# Fitting a helical minibinder to an FHA domain-containing protein

How can a small helical protein cover exposed hydrophobic side chains while satisfying the charges and backbone groups around them? That is the problem posed by this patch of strands and loops on the target, an FHA domain-containing protein from Eubacteriales. All structures and binding effects described here are computed, not measured.

Target sequence: MALTRCPNGHLFDARMHGSICPVCHMVTKSAREPEPIEPVHGLLESKLLYEEIDPVCGWLACIEGARQGQSFTIHAGKNFIGRADDMDIRLYGDDMIARRNHAIIAYDSKNRQFMLIPGESEGMLYLEGTAIYIPTELLDMQVIQLGRTKLLFRPLCGTNFAWEASGGMETVEDTPMFGLYR

Starting binder, 72 residues: DFKNMSADELIEFFNSFYDDLKELKEKGILSSKEVLLIMGKGFGPAIIAIDDEDNLSLALKIYSEHKEGFKQ

Computed backbone of the complex, before any changes:
């Protein structure tokens, strides 16, 4: 069995279906290359069959502070930032960063938008050198500061790429924004 | 409780909240900057509480559209 995951997150047997997802008909990256499909990873056959893969949507790179050089992945939905071990993005070594929920990065997969949200802590949150107090859109190459730590943001998902359902993978198209109909 | 709201309940809640802010701005009681601050501070806890991805996307969209409307 040669399990693979399509851009929309569907797992399927590549020996049965080739490189084309039977659910959404998206072509995987390995569809046209002599990539090994055979159990390239016994791990895939024993672990990933019952583990959900949470695909990366973007990254933060620490460009200044105690974790300079370290990178962090951002995933769909909410990504909580703090010093505590139960945070999604764990920034050890900077005591000016709150333990929990100093900031949140939310990726909205339907609108392909990243939002930077101040947390419930008293810690300050800066975007491009300006303190933010309300949820604010986060854009490519912007620098976020928490305490003494500066993080550079790079999206994977957005206008040009999305993991989400059929119709948008080959040409990234947004549905019309859901607006208020009043 | 935001965790258990349907999409329709979220729309009704946020529209009512933002309609109240719009009225106060139109009466000159609040500036555009004050409205945006109140919106954001009221919205932040809601986003933190919403666990459903469809409802999260909906709430973020509603917030963004109202924020754009108040920048005027």
């Amino acid at each position: 069995m040669a399990l693979t995951r399509c851009p929309n997150g569907h797992l399927f047997d590549a020996r049965m279906h080739g490189s084309i997802c039977p659910v959404c008909h998206m072509v995987t990256k390995s569809a046209r290359e002599p990539e090994p499909i055979e159990p390239v990873h016994g791990l895939l056959e024993s672990k990933l069959l019952y583990e959900e893969i949470d695909p990366v949507c973007g990254w933060l790179a620490c460009i200044e502070g105690a974790r300079q050089g370290q990178s962090f992945t951002i995933h769909a939905g909410k990504n909580f930032i703090g010093r505590a071990d139960d945070m999604d993005i764990r920034l050890y070594g900077d005591d000016m960063i709150a333990r929990r929920n100093h900031a949140i990065i939310a990726y909205d997969s339907k609108n392909r938008q990243f939002m930077l949200i101040p947390g419930e802590s008293e810690g300050m949150l800066y975007l491009e050198g300006t303190a933010i107090y309300i949820p604010t859109e986060l854009l490519d190459m912007q620098v976020i500061q928490l305490g003494r730590t500066k993080l550079l943001f790079r999206p994977l998902c957005g206008t040009n790429f999305a993991w989400e359902a059929s119709g948008g993978m080959e040409t990234v198209e947004d549905t019309p924004m859901f607006g208020l109909y009043r | 409780d935001f965790k258990n709201m349907s999409a329709d309940e979220l729309i009704e809640f946020f529209n009512s909240f933002y309609d109240d802010l719009k009225e106060l701005k139109e009466k000159g009681i609040l500036s555009s900057k004050e409205v945006l601050l109140i919106m954001g501070k009221g919205f932040g806890p809601a986003i933190i509480a919403i666990d459903d991805e469809d409802n999260l996307s909906l709430a973020l969209k509603i917030y963004s559209e109202h924020k754009e409307g108040f920048k005027q």

Initially, binder helix 2 sets Ile47 against target Ile117, and Ile48 against target Phe80 and Ile104. From helix 3, Leu60 rests on target Asp108 and Met115, while Ser57 hydrogen-bonds to that aspartate. Each step makes substitutions in the running best binder, and they carry forward only if the variant outranks it.

1. Asn15→Glu, Ile48→Val and Leu60→Lys together score far below the starting design. No reliable pose emerges, so the new contacts are unknown. Shortening the side chain on target Phe80 and Ile104, or placing a charge beside target Met115, could spoil hydrophobic packing, but the effects cannot be separated.

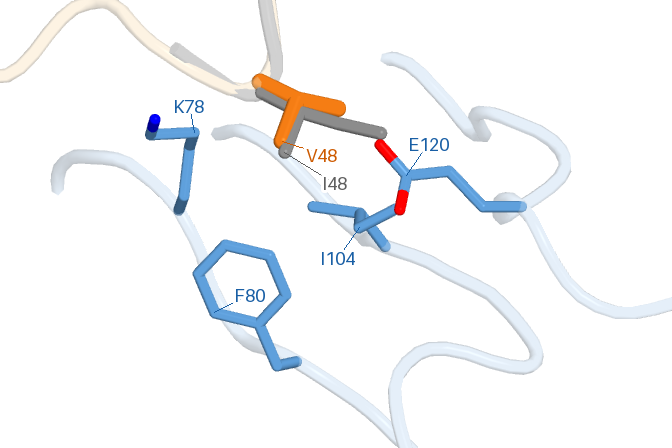
Ile48→Val, overlaid on the earlier pose, with the old side chain gray, the new one orange, and target Lys78, Phe80, Ile104 and Glu120 blue. Throughout, dashed lines are the polar contacts of just the one model drawn; the discussion ignores those that don't recur across predictions.

2. With Asp19→Trp, Lys41→Leu and Leu58→Trp, the design ranks far worse. Lys41 in helix 2 grazes target Tyr133 and Ile134, whereas leucine grazes only the latter, and neither tryptophan finds a lasting partner. The binder shifts position, perhaps to accommodate the bulky rings.

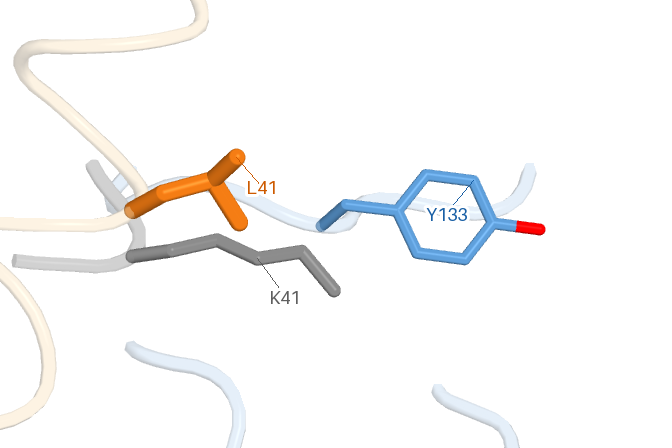
Lys41→Leu beside target Tyr133.

3. Gly69→Glu is expected to help, and it enters the running best. Neither residue holds a contact with the target. Glycine's flexibility makes it costly in a helix, so glutamate may act indirectly by steadying helix 3.

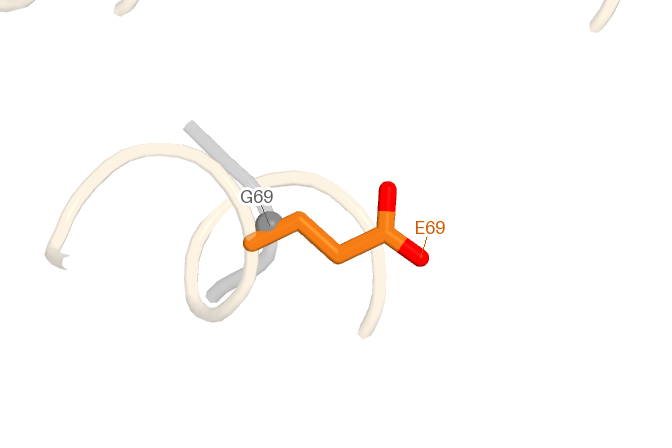
Gly69→Glu, with no target residue close enough to draw.

4. Pro45→Lys, Ile48→Arg and Ile62→Leu score above the running best and are all kept. Arg48 retains the backbone hydrogen bond to target Lys78 and the packing on Ile104. It leaves target Phe80 and Ile117 to lie along Gly119 and Glu120, forming a salt bridge with that glutamate and a hydrogen bond to the Pro118 backbone. Arginine's hydrocarbon stem and charged tip seem suited to this border between nonpolar and acidic surface. Binder Ile47 also gains target Pro135, while binder Asp51 and Lys67 lose polar links. Lys45 and Leu62 stay clear of the target, but removing a helical proline could contribute too.

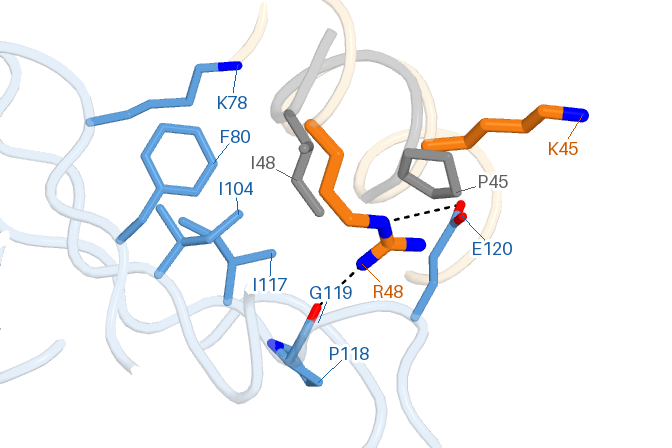
Ile48→Arg and Pro45→Lys with target Lys78, Ile104, Pro118 and Glu120.

5. Asp20→Ser ranks worse. This helix 1 position has no steady target partner in either form. Binder Lys67 regains its hydrogen bond to the target Pro135 backbone, so the contacts do not explain the decline.

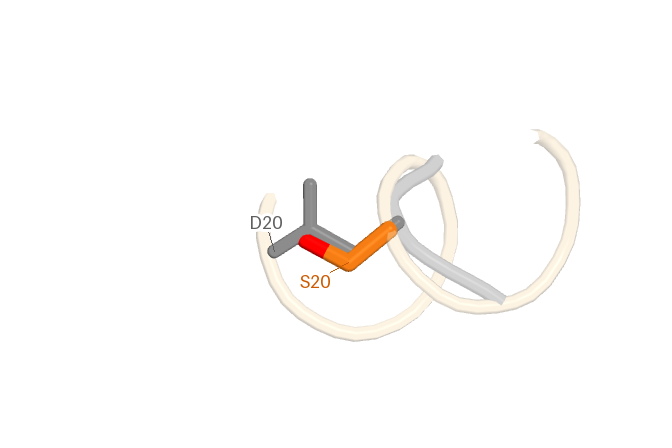
Asp20→Ser, with the old binder overlaid on the new pose and no target residue nearby.

6. Asp19→Glu, Val35→Ala and Ser64→Met leave the ranking about level and are not retained. Ser64 in helix 3 only brushes target Gln113 and Met115, whereas the longer methionine settles against Met115. Binder Leu36 also meets target Ile134, yet the extra packing brings no net gain.

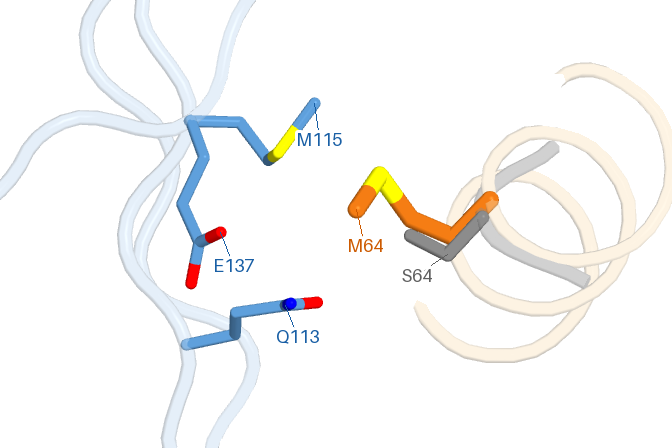
Ser64→Met near target Gln113, Met115 and Glu137.

7. Arg48→Val is expected to give a weaker binder. Valine preserves the backbone bond to target Lys78 and contact with Ile104, but cannot reach the target's Pro118 to Glu120 segment. Binder Ile47 loses target Pro135, and a restored salt bridge from binder Asp51 to target Lys78 does not compensate. This isolated substitution supports a contribution from arginine itself in step 4.

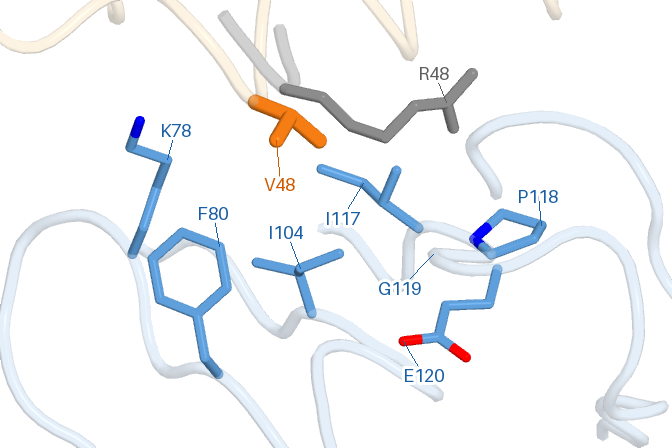
Arg48→Val with target Lys78, Ile104, Pro118, Gly119 and Glu120.

8. Leu24→Lys, Lys25→Glu and Leu60→Ile score about the same as the running best, which stands. The helix 1 substitutions lie outside the interface. Ile60 exchanges leucine's packing on target Asp108 and Met115 for lighter contact with these and their neighbors, while binder Leu36 picks up target Ile134. A similar hydrophobic side chain appears tolerable at position 60.

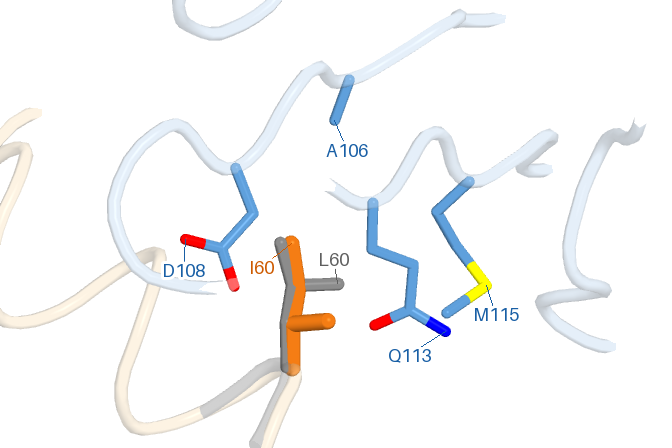
Leu60→Ile facing target Ala106, Asp108, Gln113 and Met115.

9. After Leu37→Arg, Gly44→Val and Asp51→His, the design is far less likely to bind, by the model. Positions 37 and 51 remain marginal. Gly44 in helix 2 scarcely meets target Pro135, but valine presses against target Ile117, Ile134 and Pro135. Binder Arg48 gains a bond to the target Gly119 backbone and loses Ile104. The added bulk may wedge the helix out of place, though valine is not tested alone.

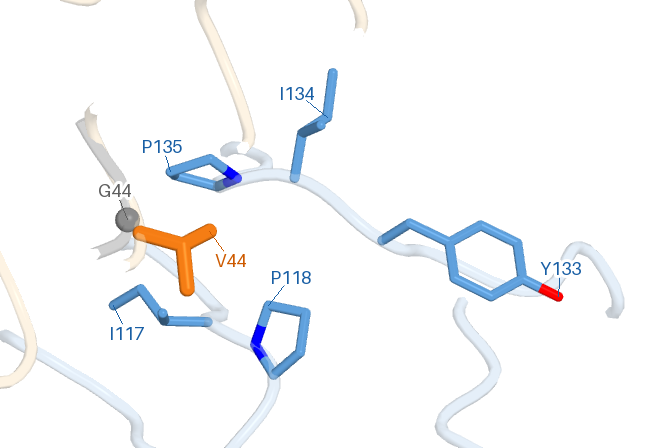
Gly44→Val near target Ile117, Ile134 and Pro135.

10. Ser57→Ile is expected to hurt. In the running best, serine hydrogen-bonds to target Asp108 and Asn111. Isoleucine lies against target Asp108 and Lys110 without those bonds, and binder Leu60 loses contact with the aspartate. A small hydroxyl probably suits this polar patch better than a hydrocarbon that covers it without satisfying it.

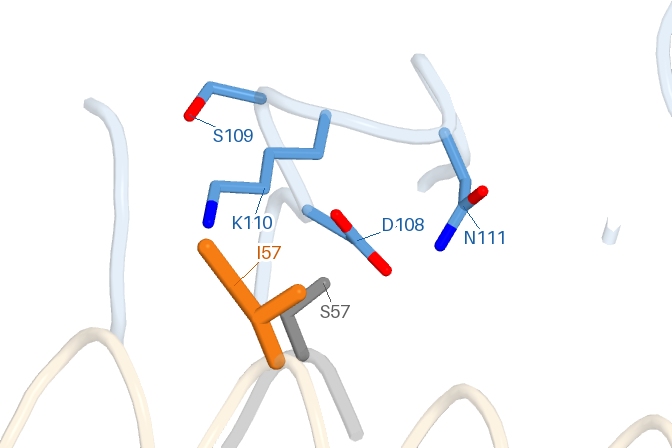
Ser57→Ile beside target Asp108, Ser109, Lys110 and Asn111.

11. Phe17→Leu, Lys41→Ile and Ser64→Arg make little difference to the ranking and are set aside. Unlike serine, Arg64 forms a salt bridge with target Asp108, hydrogen-bonds to Gln113 and lies against Asn111 and Met115. Binder positions 17 and 41 offer little or no contact. The cost of ordering and desolvating arginine, or the accompanying substitutions, may cancel any benefit.

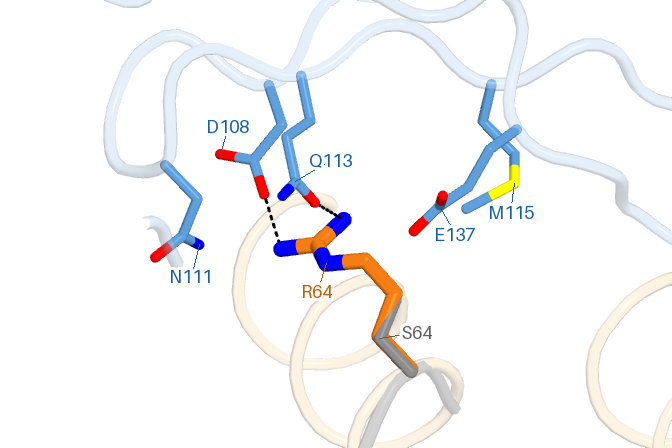
Ser64→Arg with target Asp108, Asn111, Gln113 and Met115.

12. The combination Gly40→Ile, Ile47→Asp and Arg48→Asn ranks far worse. The binder cannot be placed with confidence, so only the old contacts offer clues. Helix 2 gains bulk near target Ile134, a charge where it covered target Ile117 and Pro135, and a shorter, neutral residue where it paired with target Glu120. Any of these could be responsible.

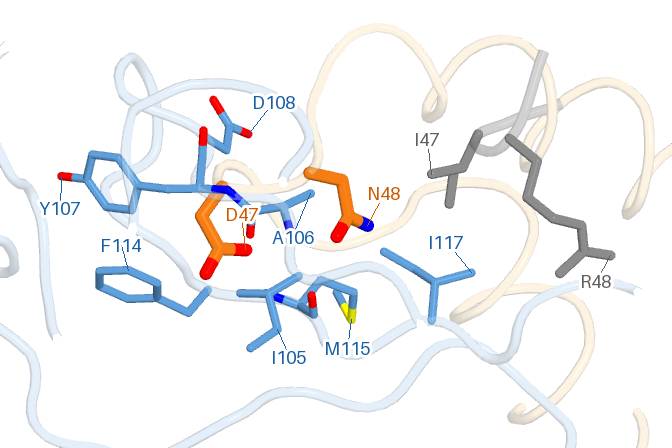
Arg48→Asn and Ile47→Asp, overlaid on the earlier pose, with target Ala106, Asp108, Met115 and Ile117.

13. Ile50→Met, Glu53→Met and Leu60→Gln score far below the running best. Loop position 50 keeps its backbone bond to target Lys78. Met53 trades a hydrogen bond to target Ser109 for packing on Ala76 and Gly77, and Gln60 hydrogen-bonds to target Gln113 while staying on Met115. Despite further gains elsewhere, binder Ile47 loses target Ile117 and Pro135, suggesting that the new contacts come at the expense of a hydrophobic anchor.

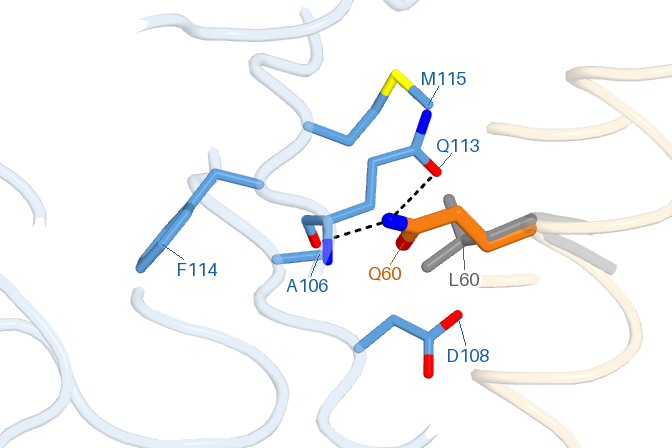
Leu60→Gln near target Asp108, Gln113 and Met115.

14. A weaker binder is expected from Arg48→Phe, Asp51→Glu and Glu53→Ser. The ring spreads over target Phe80, Asn101, Ile104, Gly119 and Glu120, but cannot reproduce arginine's salt bridge or its bond to target Pro118. Ser53 lacks the bond to target Ser109, and binder Ile47 slips off target Pro135. Broader packing apparently fails to repay these losses.

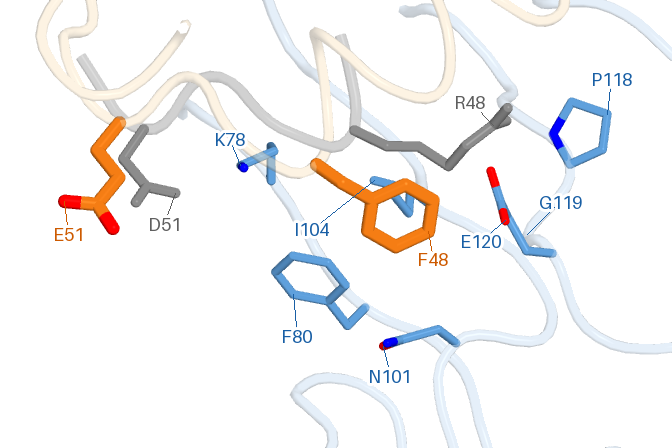
Arg48→Phe and Asp51→Glu with target Lys78, Phe80, Ile104 and Glu120.

15. Glu68→Lys is expected to be roughly neutral and is not adopted. Neither side chain engages the target from this part of helix 3, which may explain why reversing the charge matters so little.

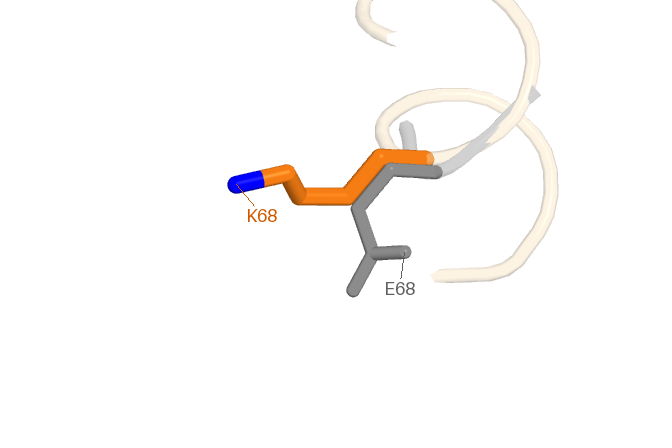
Glu68→Lys, with no target residue within drawing range.

16. Lys61→Glu makes the design less likely to bind, by the model. Both helix 3 residues merely skim target Asn111, so direct contacts give no explanation. Longer-range repulsion from target Asp108 is one possibility.

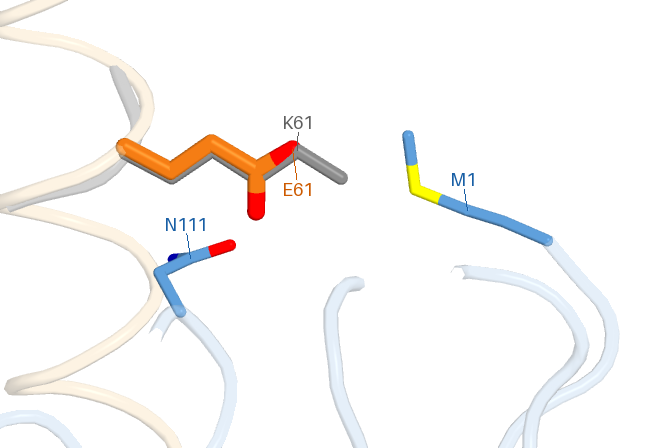
Lys61→Glu near target Met1 and Asn111, with the old binder overlaid on the new pose.

17. Ile47→Val ranks far worse. Valine keeps the backbone bond to target Lys78 and the packing on Ile117, but no longer reaches Pro135. Binder Arg48 also loses target Gly119, and binder Leu60 loses target Asp108. A single carbon atom thus appears to influence how both contacting helices sit.

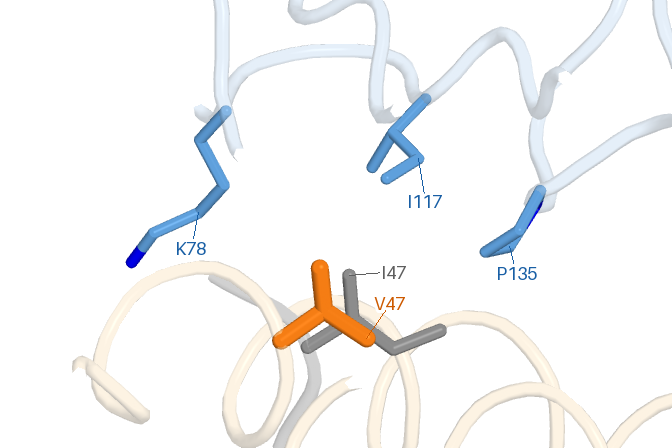
Ile47→Val with target Lys78, Ile117 and Pro135.

18. Asp51→Trp scores below the running best. The loop aspartate only lightly touches target Lys78, whereas tryptophan leans on both Lys78 and Phe80, and binder Arg48 loses target Gly119. Removing a negative charge near the lysine, or disturbing the arginine, may outweigh the added packing.

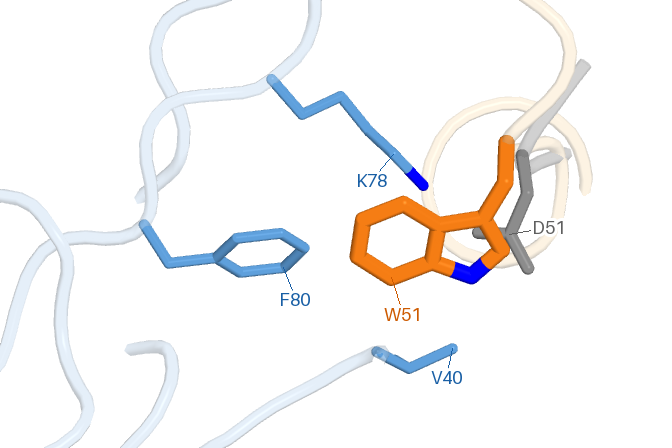
Asp51→Trp near target Val40, Lys78 and Phe80.

The overall best is the design from step 4, carrying Pro45→Lys, Ile48→Arg, Ile62→Leu and Gly69→Glu. It ranks far better than the start, and its interface is predicted with confidence.

Final sequence: DFKNMSADELIEFFNSFYDDLKELKEKGILSSKEVLLIMGKGFGKAIRAIDDEDNLSLALKLYSEHKEEFKQ

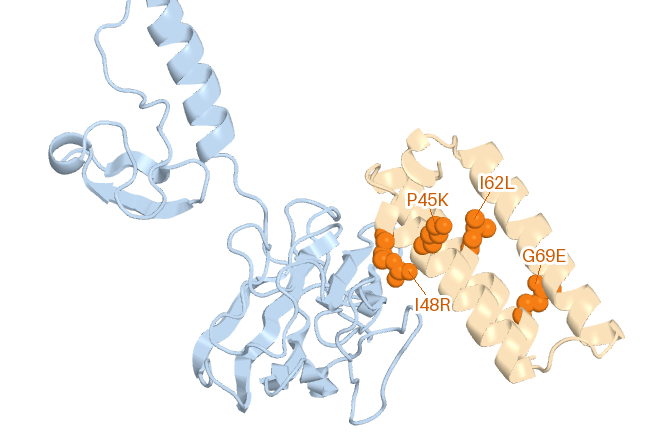
The final complex, with the target pale blue, the binder pale orange and side chains that differ from the start as orange spheres.

Against this target, the predictions favor a binder whose backbone at positions 47, 48 and 50 hydrogen-bonds to target Lys78. Position 47 calls for a hydrophobic side chain with isoleucine's reach, spanning target Ile117 and Pro135. Position 48 does best with arginine, which combines packing on target Ile104 with polar bonds to Pro118 and Glu120.

Along helix 3, they favor a small hydrogen-bonding residue at 57 for target Asp108 and Asn111, leucine or a similar side chain at 60 over target Met115, and glutamate rather than glycine at 69. Binder Glu53, Asp54, Leu56 and Tyr63 complete the modelled interface, meeting target Ser109, Lys110, Gly77 and Pro135, respectively.

The predictions disfavor valine at 47 or 48, isoleucine at 57, tryptophan at 51, glutamate at 61 and serine at 20. Bulk at 44 and polar residues at 60 are also suspect, although that evidence comes only from combined substitutions. Extra contacts are not expected to pay when they unsettle Ile47 or Arg48.